# Interface changes in a minibinder against bacterial S-adenosylmethionine decarboxylase

The target was a bacterial S-adenosylmethionine decarboxylase.

Target sequence: MTSHNQVNSTQAPWGQHLVLDFNGCSKELLSNKENILNWSKELVEAIDMVAYGEPIIEHFATHSHEAAGYTLLQMIETSNIAAHFAENIGQAYIDVFSCKAFDVEVALEVCKKYFNPAKFNMHSMDRGFHKNDQAGERNFSKEVQNEQAA

Starting minibinder sequence: SLEERILALLDLNPEISDPESPAFTPRKRRARAIQIEVLRRLARRYEELRRSGAPPEEIEEVRNRIQVILENAFKVSPEEFEELMREVQ

Predicted structure:
């Protein structure tokens, strides 16, 4: 029901999806529940979104050394933020999905501030369909190659 | 420069825009600081792209990103944004 806040354009996408892969994060930052909770709150604020309820956060200390870590889900009024923090291998996997436009660099800067990666991958995708969309014809996101976070 | 004009525009509403506004929680203060830092970078990139004759699509992408931040975080209207950018064009 929230109004469409995208830039006024006849080709504005329905939504936007940011995907971040972080490497070289410290286990201390990725396994600290309060750090993750503070991150989610600052991210929601910085991309001018409205949290819908409290985040769900659980530690899956599981069968897999490489996968064990916190998962966070935060509903926002325009969709959600999701993340998994693979603490033992220093990696974080972050999704920001919203039908309200947001700036990917603002989001990235908050994420880098809280998790301090040595390297990252970033993918940004438009979500939605074009007029007369045909099977097999889709917009593809541009990949931003990894850069040193320092 | 566009950077200077953006900052002047934000100064017209310091209650909304100034990260040091006493009305802000610590979280909001930090968020504003990041938003302003990114705006400064985008403004410089915008002028660099124009000066270097970059493809129009690249220039438009940066222009749109500036607009998203100004409208969402700083409540700049589409009219105000168009006026801001008219003096750069």
């Amino acid at each position: 029901m929230t109004s469409h806040n995208q830039v006024n354009s006849t080709q504005a996408p329905w939504g936007q999806h940011l995907v971040l892969d972080f490497n070289g994060c410290s286990k201390e930052l990725l396994s600290n529940k309060e750090n993750i909770l503070n991150w989610s709150k600052e991210l929601v604020e910085a991309i001018d979104m409205v949290a819908y309820g409290e985040p769900i956060i659980e530690h899956f200390a599981t069968h897999s050394h490489e996968a064990a870590g916190y998962t966070l889900l935060q509903m926002i009024e325009t969709s959600n933020i999701a993340a998994h923090f693979a603490e033992n291998i220093g990696q974080a996997y972050i999704d920001v999905f919203s039908c309200k436009a947001f700036d990917v660099e603002v989001a990235l800067e908050v994420c880098k501030k809280y998790f301090n990666p040595a390297k990252f991958n970033m993918h940004s995708m438009d979500r939605g369909f074009h007029k007369n969309d045909q099977a097999g014809e889709r917009n593809f996101s541009k990949e931003v190659q990894n850069e040193q976070a320092a | 420069s566009l950077e200077e004009r953006i900052l002047a525009l934000l100064d017209l509403n310091p209650e909304i825009s100034d990260p040091e506004s006493p009305a802000f929680t610590p979280r909001k203060r930090r968020a504003r600081a990041i938003q302003i830092e990114v705006l400064r970078r985008l403004a410089r990139r915008y002028e660099e792209l124009r000066r270097s004759g970059a493809p129009p699509e690249e220039i438009e992408e940066v222009r749109n990103r500036i607009q998203v931040i100004l409208e969402n975080a700083f409540k700049v209207s589409p009219e105000e944004f168009e006026e801001l950018m008219r003096e750069v064009q």

All structures and binding outcomes described here were predicted by computation, and none came from an experiment.

## Helix 2 along the target's acidic helices

The first round made the change K28->I in helix 2 of the starting design, which served as the initial template. The lysine had rested against target E45. Predicted binding was weaker, and the change was dropped. The variant could not be placed reliably on the target, but a hydrocarbon side chain was probably a poorer neighbour for glutamate than a positively charged one.

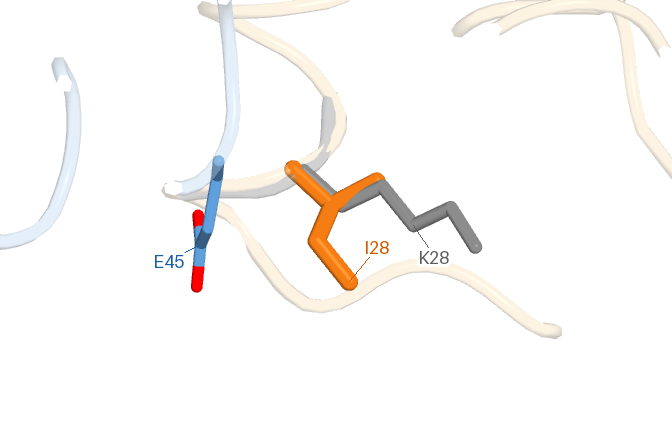
K28->I beside target E45, with the old side chain in gray, the new one in orange and the target's residues in blue. Throughout, dashed lines are the polar contacts of just the one model drawn; the text goes by what most predictions agree on, which may be fewer bonds.

Round 2 combined R27->K with A31->G. Binder R27 had lain against target K41, E42 and E45, and binder A31 against target E45 and A46. The pair weakened predicted binding greatly and left no dependable model of the complex. Glycine may have cost both packing and helix stability, although its effect could not be separated from that of the lysine.

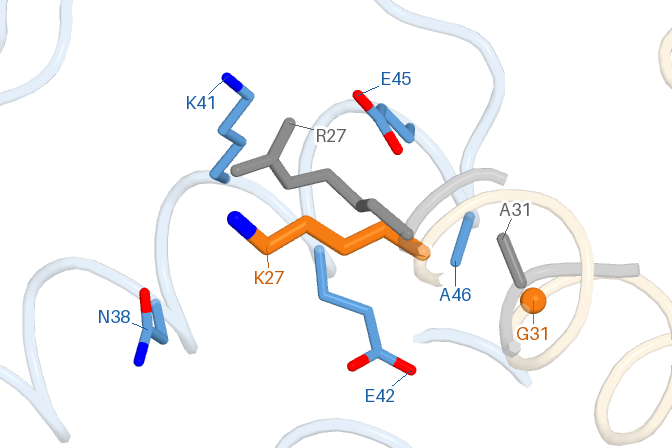
R27->K and A31->G with target N38, K41, E42, E45 and A46.

In round 3, A31->Q alone replaced the methyl group that met target E45 and A46. Predicted binding was much weaker, and the binder's position became uncertain. The alanine probably sat too close to the target helix to leave room for a longer, polar side chain.

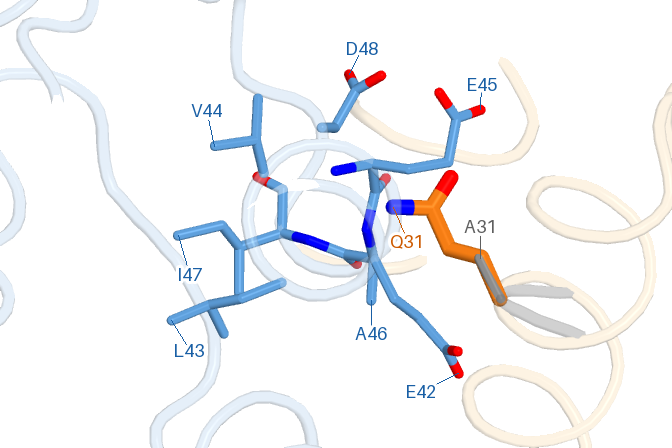
A31->Q laid onto the template's pose, with target residues E42 to D48.

Round 4 introduced V38->K further along helix 2, where the valine had contacted target E105 and V106. This too gave far weaker predicted binding, so the starting design remained the template. No reliable arrangement emerged. Despite the acidic residues nearby, the site seemed to need a compact nonpolar group against target V106.

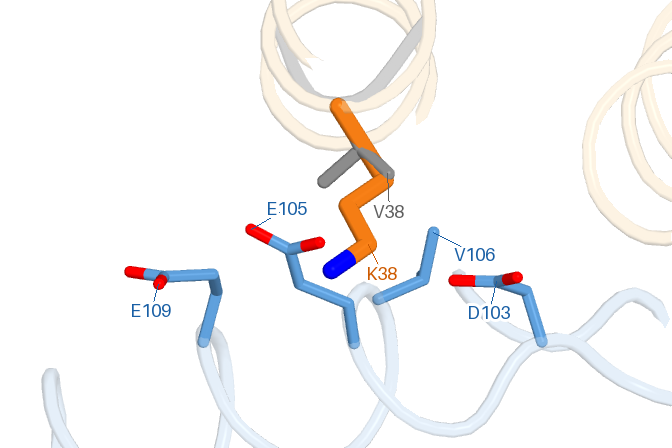
V38->K laid onto the template's pose, with target D103, E105, V106 and E109.

## The target's A101–D103 loop and the helix around E45

Round 5 paired L42->Y in helix 2 with V68->I in helix 3. The leucine had only grazed target D103 and E105, while the valine had lain on target A101 and F102. Predicted binding became much stronger, and the variant took over as the template.

Binder Y42 lay against target D103 and E105 and hydrogen-bonded to the former, while binder I68 kept the valine's partners. Binder R41 gained packing against target E109 but lost its salt bridge to E105, and binder R65 lost its bridges to target D103 and E105. The new hydrogen bond and fuller packing plausibly outweighed these losses, though neither change could be credited alone.

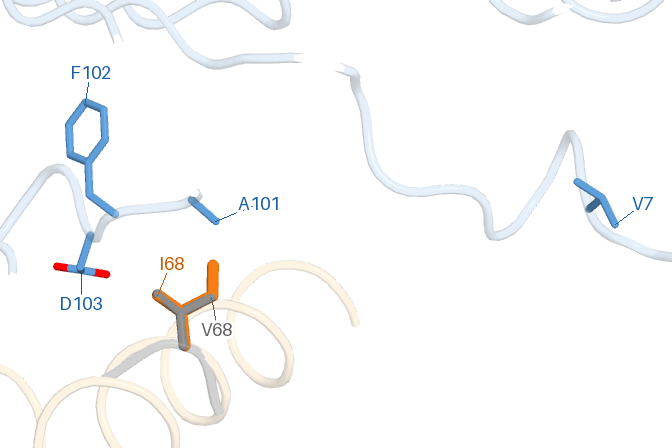
V68->I with target V7, A101, F102 and D103.

Round 6 applied A31->L and R65->N to the new template. The alanine had adjoined target E45 and A46, and the arginine, in helix 3, now only brushed target D103, V104 and E105. The result was much weaker predicted binding, with no trustworthy placement. Crowding at binder position 31 would agree with round 3, but the asparagine may have contributed.

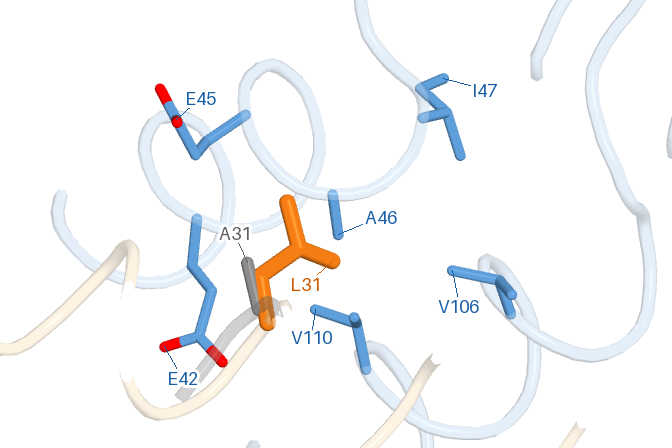
A31->L laid onto the template's pose, with target E42, E45, A46, I47, V106 and V110.

K28->S and Y42->L followed in round 7. In the template, the lysine formed a salt bridge with target E45, and the tyrosine a hydrogen bond with target D103. Predicted binding weakened sharply. The new contacts could not be established, but serine lacked the charge and leucine the hydroxyl that those interactions required.

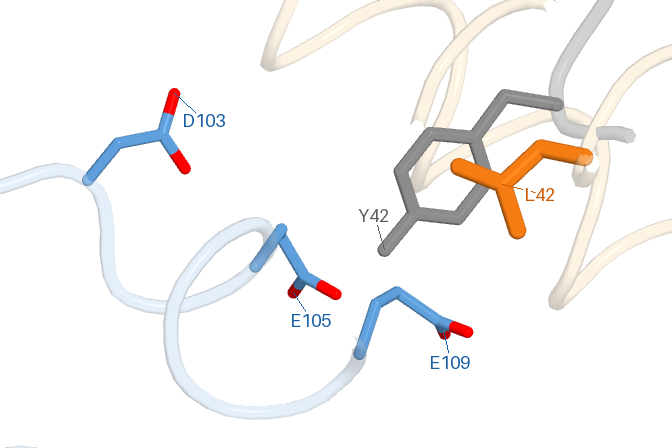
Y42->L with target D103, E105 and E109.

Round 8 joined A31->L, at the contact with target E45 and A46, to I68->V, at the contact with target A101 and F102. The variant was predicted to bind far more weakly and had no well-defined position. Because a bulky residue 31 might have explained the whole loss, the round said little about the value of binder I68.

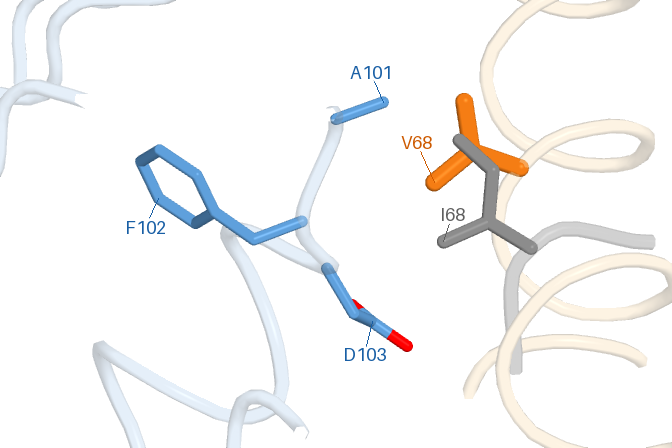
I68->V with target A101, F102 and D103.

Round 9 placed asparagine at two sites through A31->N and Y42->N. The alanine had touched target E45 and A46, and the tyrosine target D103 and E105. Predicted binding was again much weaker, and the round 5 template stayed. The complex was too uncertain to interpret, though asparagine may have been too large for the first site and too short for the second.

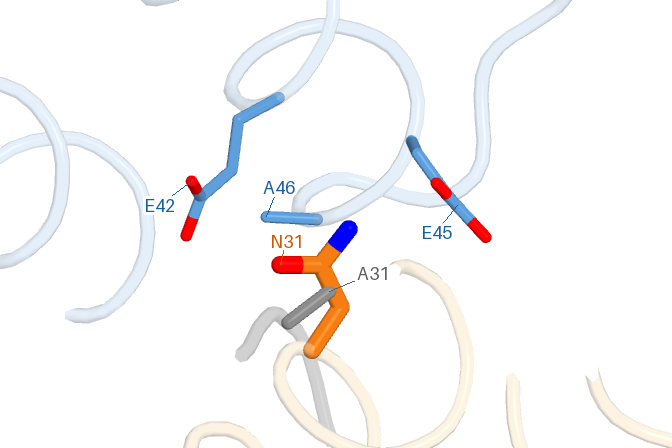
A31->N with target E42, E45 and A46.

## The charged rim and its surroundings

Round 10 made the single change E71->V in helix 3, at a glutamate with no lasting target contact. Predicted binding was stronger, and the valine was carried into the template. It made no lasting contact either, so the contacts did not explain the gain.

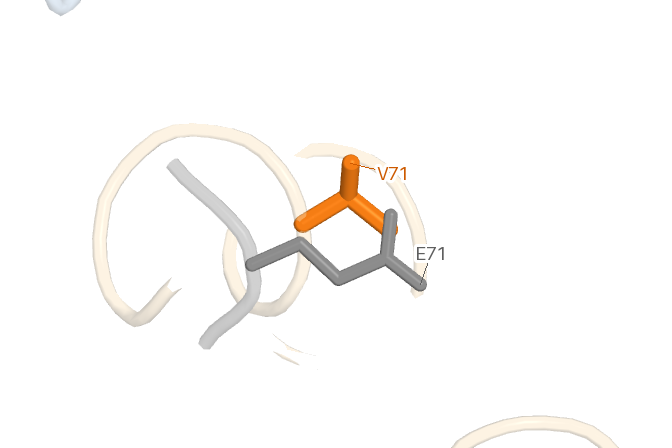
E71->V, with no target residue near enough to be drawn.

In round 11, K28->E reversed the charge of the lysine that paired with target E45. A large weakening of predicted binding followed, and the binder could not be positioned with confidence. Repulsion between the two glutamates was the likely cause, consistent with the milder loss from an uncharged residue in round 1.

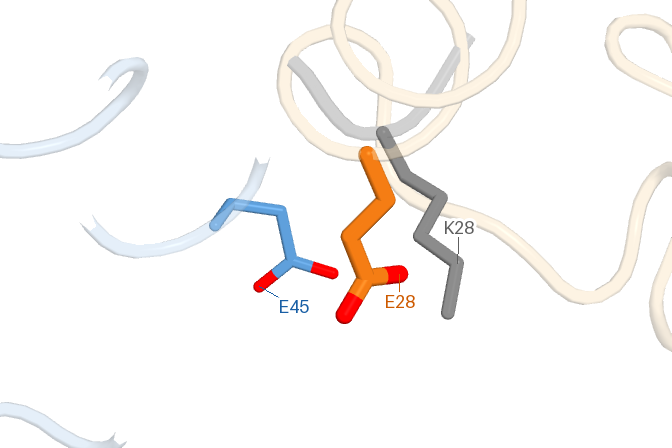
K28->E with target E45.

Round 12 altered helix 3 with E58->I and R65->M. The glutamate had no persistent partner on the target, and the arginine lay at the fringe of target D103, V104 and E105. Predicted binding proved much weaker, with no reliable structure to inspect. Such light contacts hardly accounted for the loss, although the arginine's charge may have complemented this acidic patch from a distance.

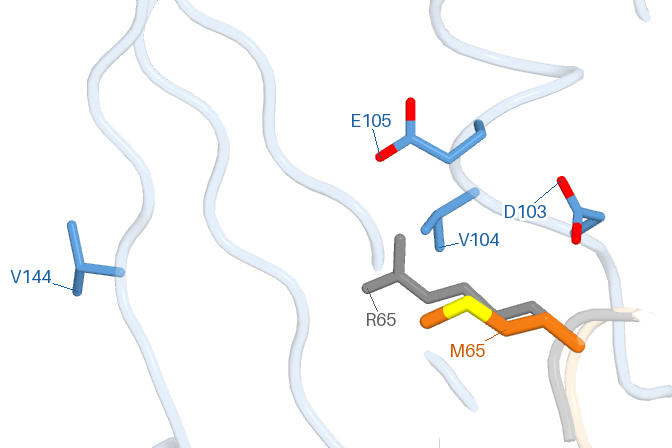
R65->M with target D103, V104, E105 and V144.

Round 13 brought R27->N and R30->K to helix 2. Binder R27 had contacted target K41, E42 and E45, and binder R30 had formed a salt bridge with target E42 near the like-charged K113. Together the changes made predicted binding far weaker. The asparagine scarcely reached the former partners, the new lysine touched target E42 without a salt bridge, and binder K28 lost its hold on target E45. This end of the interface appeared to have loosened as a whole.

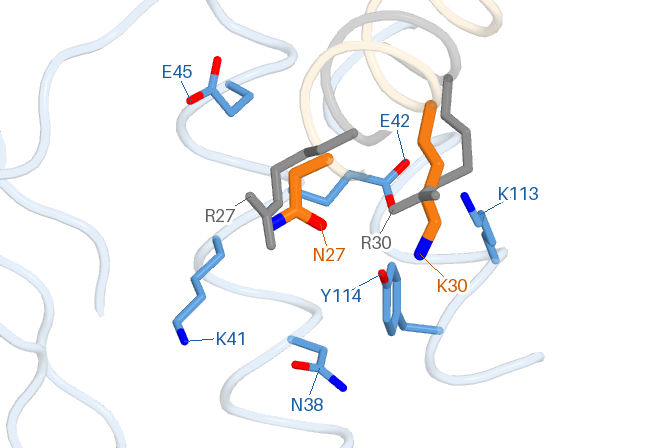
R27->N and R30->K with target N38, K41, E42, E45, K113 and Y114.

Y42->R and E48->A, both in helix 2, made up round 14. The tyrosine had engaged target D103 and E105, whereas the glutamate had no regular contact. Predicted binding weakened greatly, and the variant, whose placement was uncertain, was set aside. A positive charge was perhaps no substitute for the ring and its hydroxyl, though the alanine's effect was not isolated.

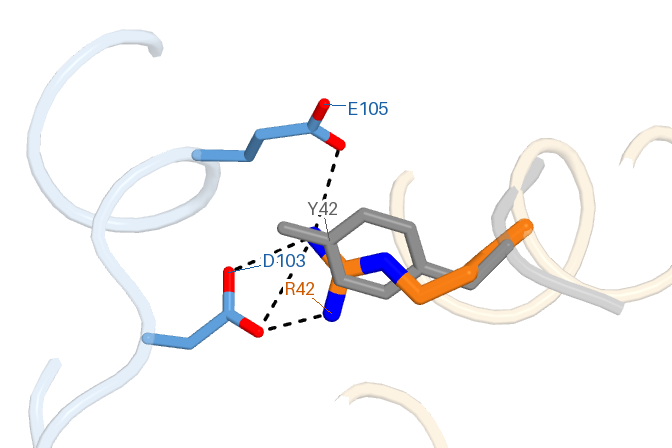
Y42->R with target D103 and E105.

Round 15 combined L7->F in helix 1 with R27->E. The leucine had made no steady contact, while the arginine had rested on target K41, E42 and E45, its charge close to that of K41. Predicted binding grew stronger, and both changes entered the template.

Binder E27 lay against target K41 and E45, and binder Q35 gained packing on target A46 and a hydrogen bond to D48. Relief of the repulsion from target K41 was a plausible reason. Binder F7 had no sustained target contact, but an indirect contribution could not be excluded.

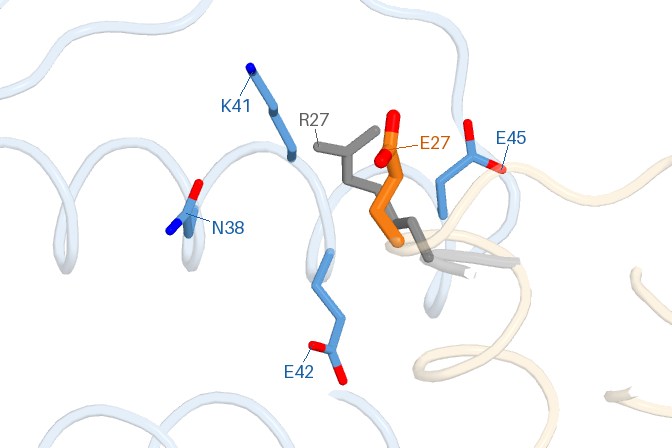
R27->E with target N38, K41, E42 and E45.

Round 16 tested R30->D with R65->P. The first arginine had bridged to target E42 beside K113, and the second had skimmed target D103 to E105. Predicted binding was weaker, and neither change was kept. Binder D30 formed a salt bridge with target K113 but met a like charge in E42, while the proline just reached target D103. The exchange of partners may have been unfavorable, or proline may have disturbed helix 3.

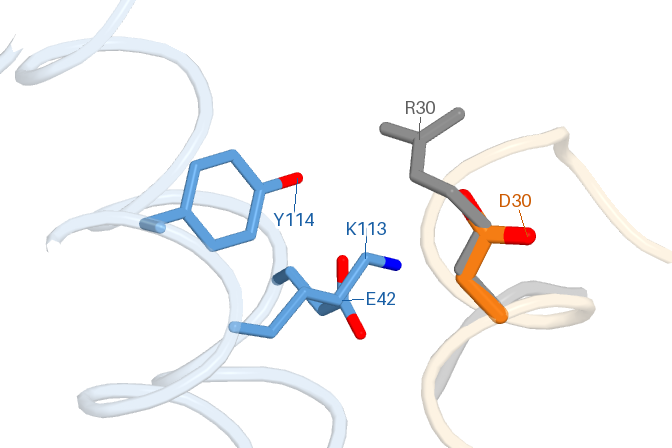
R30->D with target E42, K113 and Y114.

## The target's V106–V110 patch and its flanks

In round 17, K28->L replaced the lysine against target E45, and V38->I enlarged the valine against target E105 and V106. Much weaker predicted binding resulted, without a dependable model of the contacts. Removing the lysine had been unfavorable before, so it remained unclear whether the extra carbon at binder position 38 also mattered.

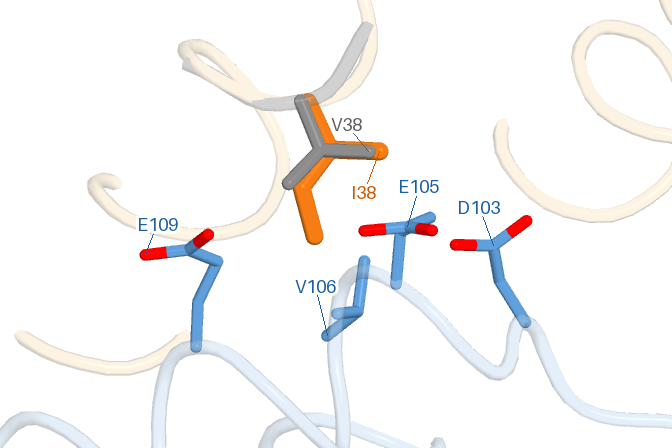
V38->I laid onto the template's pose, with target D103, E105, V106 and E109.

Round 18 introduced I34->Y and Y42->K in helix 2. The isoleucine had covered target V106, E109 and V110, and the tyrosine target D103 and E105. Predicted binding was far weaker. Binder Y34 hydrogen-bonded to target E42 and K113 but left V106, and binder K42 formed salt bridges with target D103 and E105. Binder E27, Q35 and R41 lost packing on target E45, A46 and E109, respectively. The added polar interactions apparently did not repay a poorer fit.

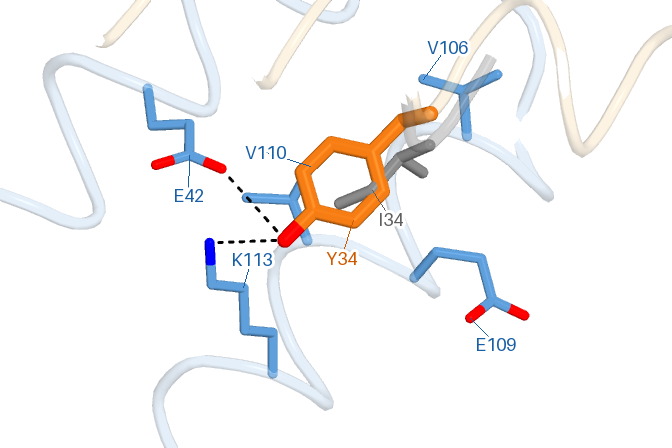
I34->Y with target E42, V106, E109, V110 and K113.

Round 19 paired R41->K in helix 2 with N72->I in helix 3. The arginine had lain along target E109 in a salt bridge, and the asparagine had touched target D48 and hydrogen-bonded to the backbone of A101. Predicted binding weakened greatly, leaving the template unchanged. The lysine hardly reached target E109, the isoleucine met target D48 and A101 without the hydrogen bond, and binder E27 parted from target E45. Either the arginine's reach or the asparagine's amide, or both, probably mattered.

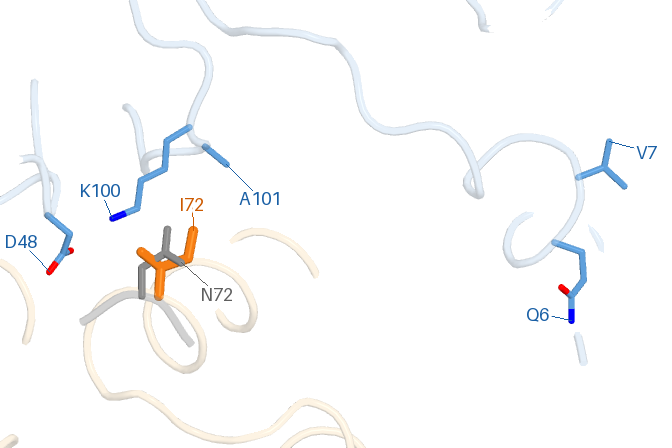
N72->I with target Q6, V7, D48, K100 and A101.

## The interface as a whole

The best design was the template from round 15, carrying L7->F, R27->E, L42->Y, V68->I and E71->V. Its predicted binding was much stronger than that of the starting design, and its interface was modelled with confidence.

Final minibinder sequence: SLEERIFALLDLNPEISDPESPAFTPEKRRARAIQIEVLRRYARRYEELRRSGAPPEEIEEVRNRIQIILVNAFKVSPEEFEELMREVQ

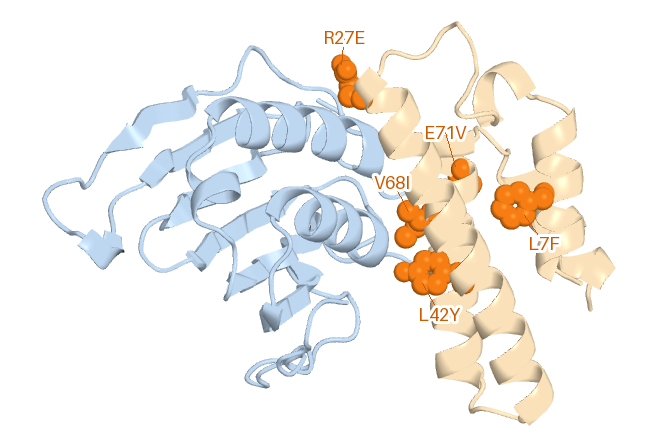
The whole final complex, with the target in pale blue, the binder in pale orange and the side chains that differ from the start as orange spheres.

The predictions favored a closely fitted nonpolar centre on helix 2, with binder A31 against target E45 and A46, and binder I34 and V38 around target V106. Around this centre, they favored basic residues facing the target's glutamates: binder K28, R30 and R41 opposite target E45, E42 and E109, respectively. Beside target K41, the preferred design instead carried glutamate at position 27.

The target's loops were met by binder Y42 at target D103, binder I68 on target A101 and F102, and the amides of binder Q35 and N72, hydrogen-bonded to target D48 and the A101 backbone. Valine was preferred to glutamate at binder position 71 for no evident structural reason.

The clearest things to avoid, each tested alone, were glutamine at binder position 31, lysine at 38, and a nonpolar or acidic residue at 28. Paired changes also argued, less directly, against replacing binder R30, I34, R41, Y42, R65 or N72. Even on this acidic surface, the predictions did not favor extra salt bridges that came at the expense of packing.